The target is ferrous iron transport protein A from Eubacteriales.

Target sequence: MNFCSLDTVKIGKTSKIIDINCNQLIKRRLFDLGIIENSNITPVFRSPFKDPTAYLIRGTIIALRSEDTQKIIVTI

Starting nanobody binder, numbered sequentially: QVQLQESGGGLVQAGGSLRLSCAVSGIPARTASIYWYRQAPGKQRELVAIIAISGITEYADSAKGRFTISRDNTKNTVYLQMDNLKPEDTAVYYCNARQDGDEYWGQGTQVTVSS

Backbone model:
């Protein structure tokens, strides 16, 4: 069994979003971008300063910060 | 203020069943994702089951096919039905609620499965 937070997923590894526990403003923004439960998401590049990380989701690159991605539960 | 109270634990023979309850107060249970964790002596706390706000459920491999998480909105309570219990399921079981960036924990309920 491989539950983890999104911020711990290795670069290049695809995971499936199970639950998003960000505050309402961030959660609504993610939903507007199509980042929802059961979506696949892959970290593709990390900033030299460790934040943000670029994620591939639905063919689009989205930058997300660890304060948000640590509140997103995924399965690998 | 949000509060979680687990109940339904106890001693049961291997092969038996228990239903754990997580009574939620302070918010409607349907507005939070509810997680069940367990922790056996000397082991790290592990995630067992999730019911998301959307109603999506997921289970650890050790629980699939034996445990069922559900939500009763009229009682504001989330349940963990545990069937075909094994000695390896012996642990303290905790419910955890997640809402809008916050987390809340119950105090835990002991489940002991004897052979």
């Amino acid at each position: 069994m491989n539950f983890c937070s999104l911020d711990t997923v290795k670069i290049g590894k695809t995971s499936k979003i199970i639950d998003i526990n960000c505050n309402q403003l961030i959660k609504r923004r993610l939903f507007d971008l199509g980042i929802i439960e059961n979506s696949n998401i892959t970290p593709v590049f990390r900033s030299p300063f460790k934040d943000p990380t670029a994620y591939l989701i639905r063919g689009t690159i989205i930058a997300l910060r660890s304060e948000d991605t640590q509140k997103i539960i995924v399965t690998i | 203020q949000v509060q979680l109270q687990e109940s339904g634990g106890g001693l049961v023979q291997a092969g038996g069943s228990l239903r754990l309850s997580c009574a939620v107060s302070g918010i409607p249970a349907r507005t939070a994702s509810i997680y069940w964790y367990r922790q056996a002596p000397g082991k790290q706390r592990e995630l067992v089951a999730i019911i998301a706000i959307s109603g999506i459920t997921e289970y650890a491999d050790s629980a699939k096919g034996r445990f069922t998480i559900s939500r009763d909105n009229t009682k504001n309570t989330v349940y963990l039905q545990m069937d075909n219990l094994k000695p390896e399921d012996t642990a303290v079981y905790y419910c955890n609620a997640r809402q809008d960036g916050d987390e809340y924990w119950g105090q835990g309920t002991q489940v002991t499965v004897s052979s």

All structures and effects described here come from computational predictions, not measurements.

What does Arg98Ser/Gly101Asp do to the binder's CDR3 loop, where Arg98 rests on target Asn21 and the Gly101 backbone hydrogen-bonds to target Asn21 and Lys71? Computed binding goes down sharply, and no reliable complex emerges. This close backbone approach may need glycine's small size and flexibility, though either mutation could be responsible.

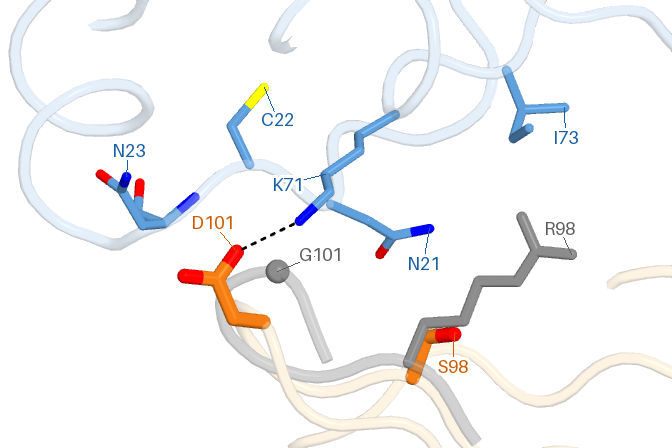
Arg98Ser/Gly101Asp near target Asn21 and Lys71, with old side chains gray, new ones orange and target residues blue. Only one of the repeated predictions is pictured each time, with dashes for its possible hydrogen bonds; the text follows the consensus of the predictions, so the two can differ.

What about Ser33Ala/Gly101Asp, which pairs the same glycine replacement with removal of a CDR1 hydroxyl bonded to target Asp19? This is expected to hurt badly, again leaving the binder's placement uncertain. Two polar anchors are probably disturbed at once.

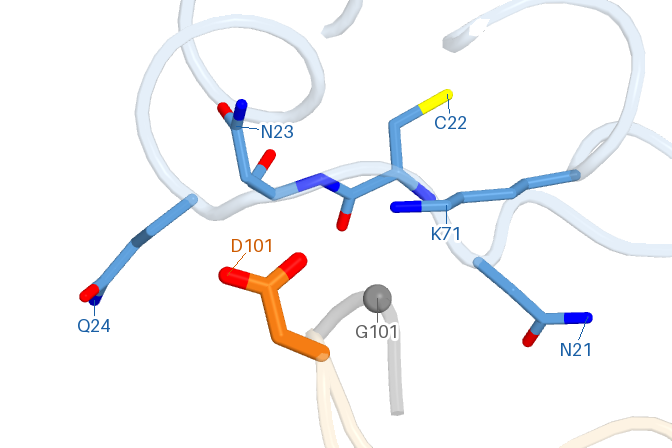
Gly101Asp beside target Asn21, Cys22 and Lys71.

How does Ile56Leu/Gly101Asn fare, changing that glycine and a CDR2 isoleucine that grazes target Glu37 and Asn38? It is predicted to be damaging. Leu56 settles against target Ile18, Glu37 and Asn38, and Asn101 against target Lys71. However, CDR3 loses its backbone bonds to target Asn21, which seems to outweigh the added contacts.

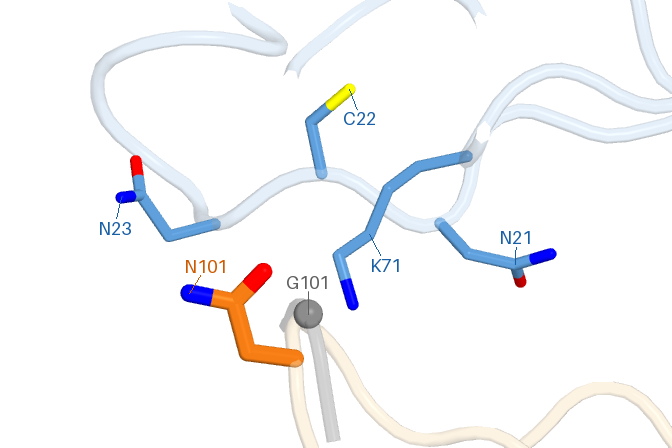
Gly101Asn with target Asn21 and Lys71.

Binder Tyr35 hydrogen-bonds to target Asp19 and lies against it and Ile73, while the binder's Gln99 backbone bonds to target Asn21. What follows from Tyr35Arg/Gln99His? The variant is far less likely to bind, by the model, and has no dependable pose. Flexible arginine may be a poor substitute for the aromatic ring.

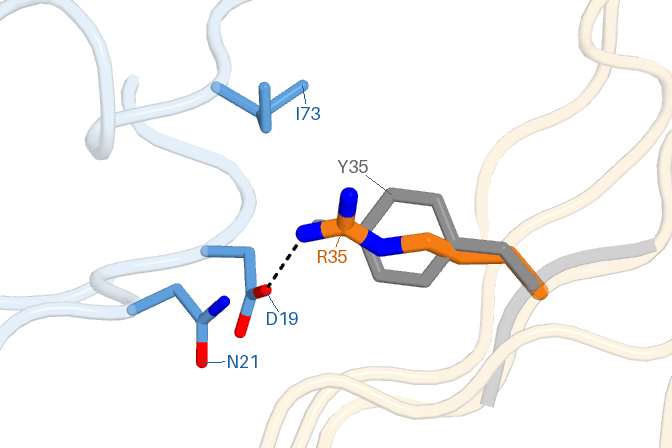
Tyr35Arg near target Asp19, Asn21 and Ile73.

What happens with Ser54Thr/Arg98Lys, where the serine bonds to target Glu37 and the arginine leans on target Asn21? Computed binding goes down. Thr54 only brushes target Glu37, and although Lys98 still meets target Asn21, several CDR3 backbone bonds to that residue vanish. Even similar side chains can apparently shift the loop.

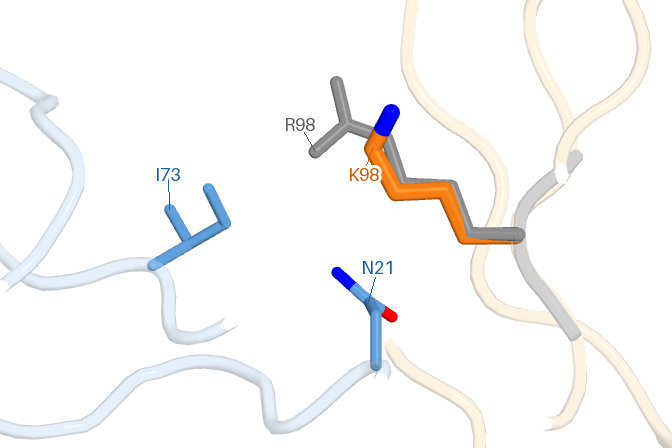
Arg98Lys beside target Asn21 and Ile73.

And Tyr35Glu/Gln99Leu, replacing the ring on target Asp19 and Ile73 and the glutamine whose backbone reaches target Asn21? The step is predicted to be severely damaging, with no trustworthy bound arrangement. Glutamate would remove aromatic packing and bring negative charge near target Asp19, a plausible cause.

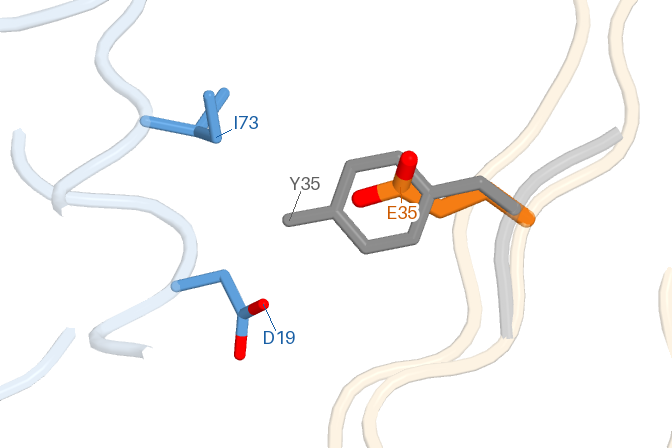
Tyr35Glu laid onto the parent's pose, with target Asp19 and Ile73.

Binder Ile50 sits against target Phe3, and binder Arg98 against target Asn21. What is the effect of Ile50Thr/Arg98Phe? Computed binding falls steeply, and the model cannot place the binder with confidence. Threonine may weaken a hydrophobic contact, while phenylalanine may fit poorly beside a polar loop.

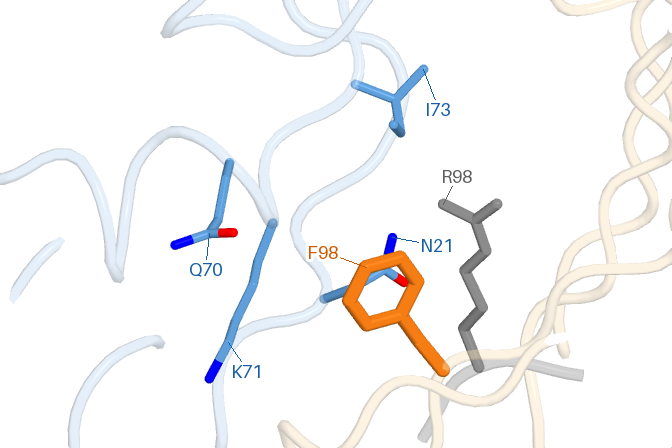
Arg98Phe among target Asn21, Lys71 and Ile73.

What comes of Ser33Thr/Ile56Leu, given the serine's bond to target Asp19 and the isoleucine's faint contact with target Glu37 and Asn38? The pair is expected to hurt. Thr33 keeps the bond and adds packing, and Leu56 rests on target Asn38, so the contacts do not explain the decline.

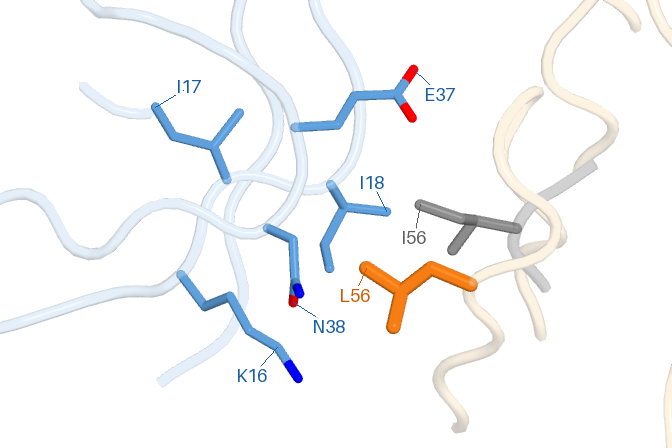
Ile56Leu near target Ile18, Glu37 and Asn38.

How about Ile56Thr/Asp102Glu, altering the same isoleucine and a CDR3 aspartate whose backbone bonds to target Asn21? This is predicted to be helpful, and both mutations enter the parent sequence, the best design so far. Neither new residue makes much contact, but binder Asp100 trades its bond to target Asn21 for packing on target Asn23 and a bond to the target's Gln24 backbone. That rearrangement may explain the gain, although binder Gly101 also loses a bond to target Asn21.

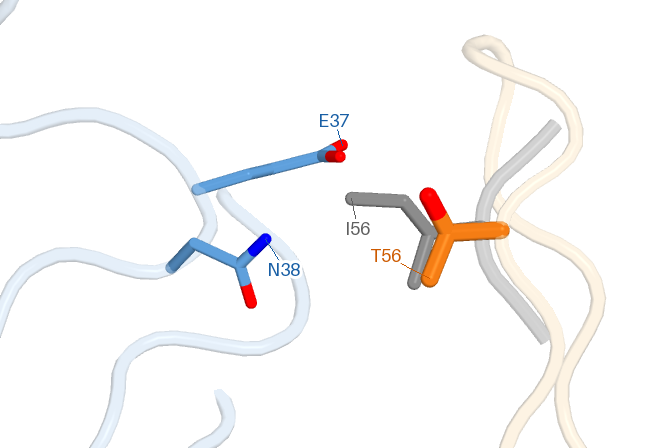
Ile56Thr beside target Glu37 and Asn38.

Binder Ser54 bonds to target Glu37, and binder Tyr59 skims target Met1 and Phe3. Does Ser54Phe/Tyr59Arg change anything? Computed binding stays about level, and the parent sequence is kept. Phe54 lies against target Phe31, Ile36 and Glu37, but binder Asp100 loses its new contacts, perhaps cancelling the benefit.

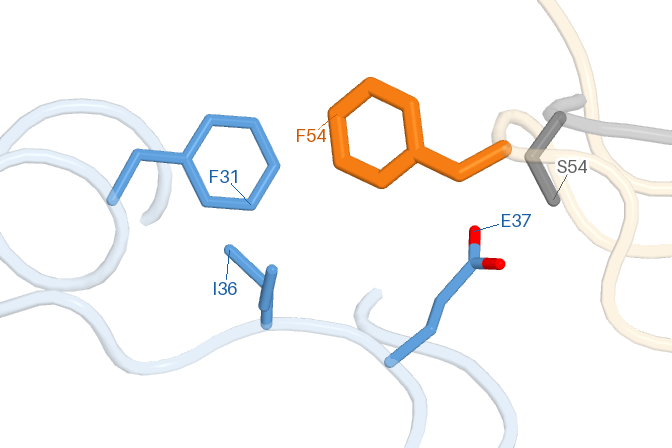
Ser54Phe with target Phe31, Ile36 and Glu37.

What does Ser33Thr/Asp100Glu do, with the serine bonded to target Asp19 and the aspartate meeting target Asn23 and Gln24? By the model, binding becomes much less likely, and no reliable pose remains. Thr33 kept its bond earlier, so suspicion falls on glutamate's extra length, though this step does not isolate it.

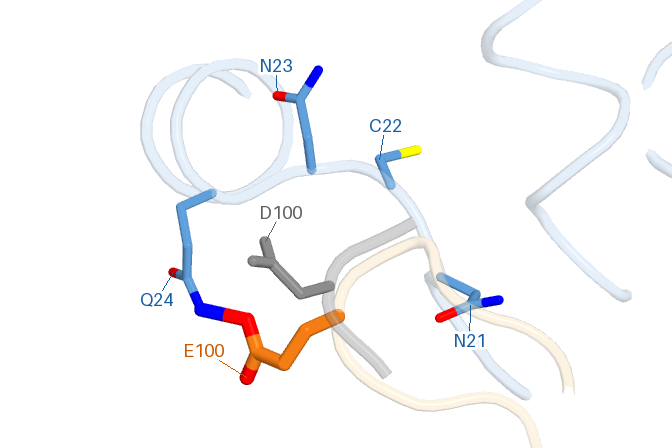
Asp100Glu near target Asn23 and Gln24.

Where does Tyr35Ile/Ile53Ala lead, removing the ring on target Asp19 and Ile73 and a marginal contact with target Lys27? It is predicted to be tolerated, without displacing the parent sequence. Ile35 hardly reaches target Ile73, and Ala53 makes no lasting contact. Binder Arg98 gains a salt bridge to target Asp19, possibly compensating for the tyrosine.

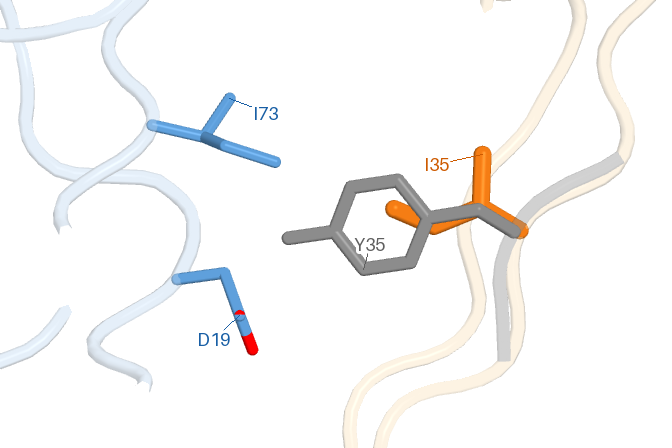
Tyr35Ile beside target Asp19 and Ile73.

Binder Arg30 has no stable target contact, and binder Ala52 only just reaches target Asp19 and Glu37. How does Arg30Ser/Ala52Lys turn out? Computed binding goes up greatly, and this becomes the parent sequence. Lys52 lies along target Ile18, Asp19 and Glu37, bonding to the Ile18 backbone and forming a salt bridge with Glu37, which loses its bond to binder Ser54. Ser30 stays out of contact, so the long, positive lysine is the likelier cause, although it is not tested alone.

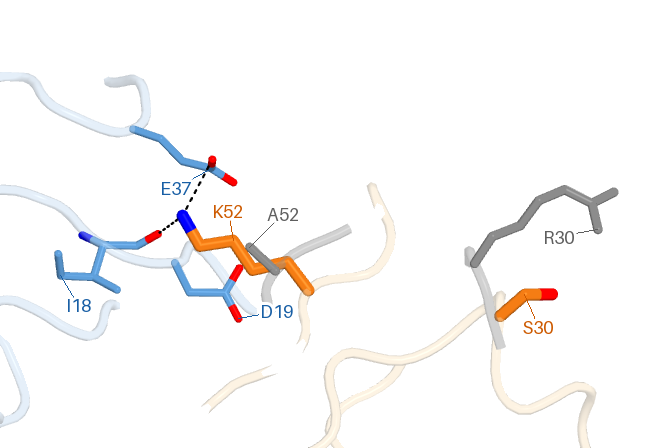
Arg30Ser/Ala52Lys with target Ile18, Asp19 and Glu37.

Binder Tyr35 now contacts target Asp19, Asn21 and Ile73, while binder Gly101 still bonds to target Asn21 and Lys71. What of Tyr35Val/Gly101Leu? It is expected to hurt greatly. Val35 loses the tyrosine's hydrogen bonds, and Leu101 touches target Cys22 but no longer pairs backbone to backbone with target Asn21. Binder Asp100 also loses its contacts. Since isoleucine was tolerated at position 35, a disturbed CDR3 seems the likelier explanation.

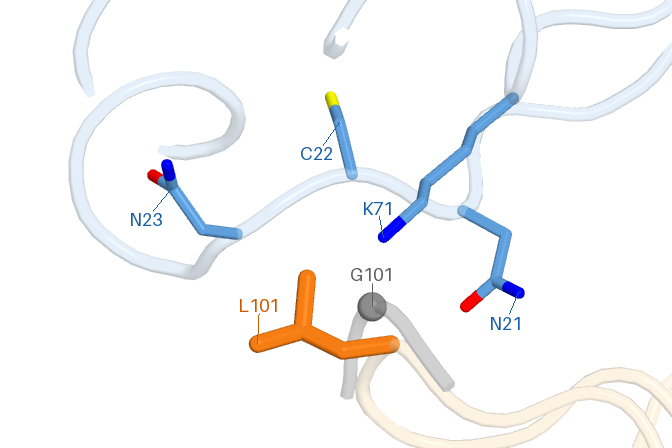
Gly101Leu near target Asn21, Cys22 and Lys71.

What results from Glu58Asp/Gly101Asn, changing that glycine and a CDR2 glutamate lying on target Phe3 and Ile18? The design is less likely to bind, by the model. Asp58 keeps the packing but sits near the like charge of target Glu37. Asn101 bonds to target Lys71 yet gives up the backbone pairing with target Asn21. Either change could account for the drop.

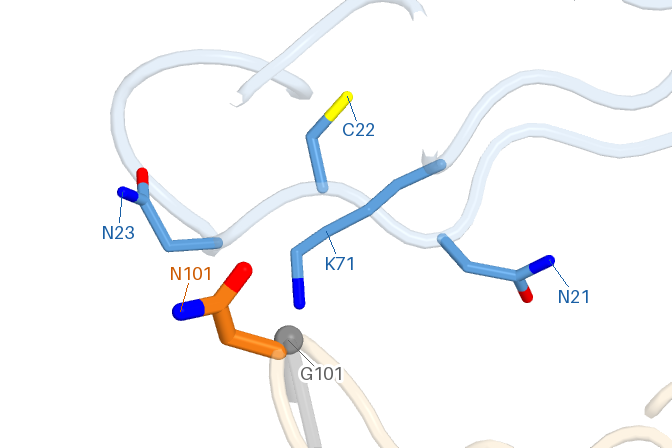
Gly101Asn among target Asn21, Asn23 and Lys71.

Does Ile34Val/Glu102Asp matter, when neither binder residue steadily touches the target? It is predicted to be harmless, and the parent sequence stands. The replacements also stay out of contact, which suggests that glutamate at position 102 is not essential.

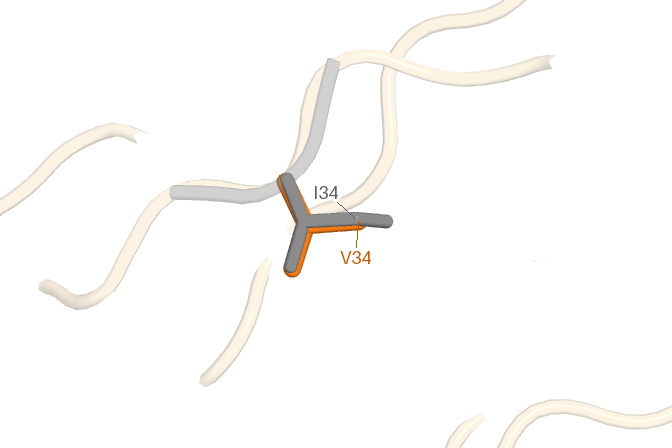
Ile34Val, with no target residue close enough to draw.

What happens with Lys52Met/Gly101Tyr, replacing the lysine on target Ile18, Asp19 and Glu37 and the glycine bonded to target Asn21 and Lys71? Computed binding drops heavily, with no convincing complex. Methionine cannot form the salt bridge and tyrosine probably crowds the loop, so both may contribute.

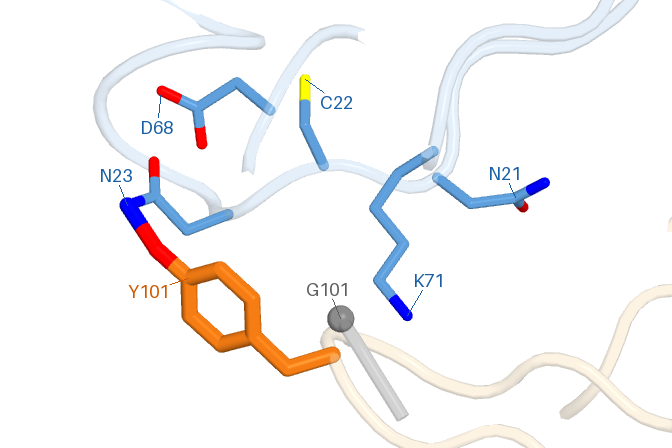
Gly101Tyr beside target Asn21, Asp68 and Lys71.

The best design overall carries Arg30Ser/Ala52Lys/Ile56Thr/Asp102Glu and is far more likely to bind, by the model, than the starting nanobody.

Final sequence: QVQLQESGGGLVQAGGSLRLSCAVSGIPASTASIYWYRQAPGKQRELVAIIKISGTTEYADSAKGRFTISRDNTKNTVYLQMDNLKPEDTAVYYCNARQDGEEYWGQGTQVTVSS

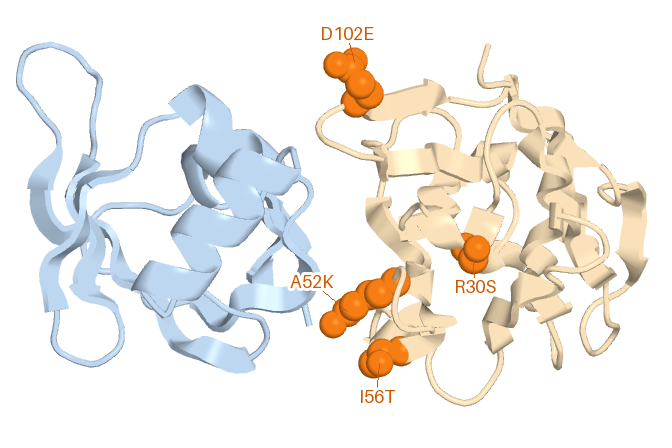
The whole final complex, with the target pale blue, the binder pale orange and side chains that differ from the start as orange spheres.

The predictions favor a binder that engages the target from Ile18 to Gln24, together with target Glu37. Binder position 52 appears to suit a long, positive side chain that reaches both that glutamate and the target's Ile18 backbone. In CDR3, Gly101 pairs with the target's Asn21 backbone, Arg98 rests on the same residue, and the short Asp100 meets target Asn23 and Gln24. Binder Ser33 and Tyr35 offer hydroxyls to target Asp19, though one variant manages with isoleucine at 35. Binder Leu47, Glu58 and Ala60 cover target Phe3, and binder Asp61 holds target Met1.

Above all, the predictions argue against replacing binder Gly101: every variant that does so fares worse, although each carries a second mutation. With the same caution, they disfavor charge at binder position 35 and substitutions at 33, 50, 58, 98 or 100. Added packing brings no predicted gain in the variants where CDR3 also loses its established contacts.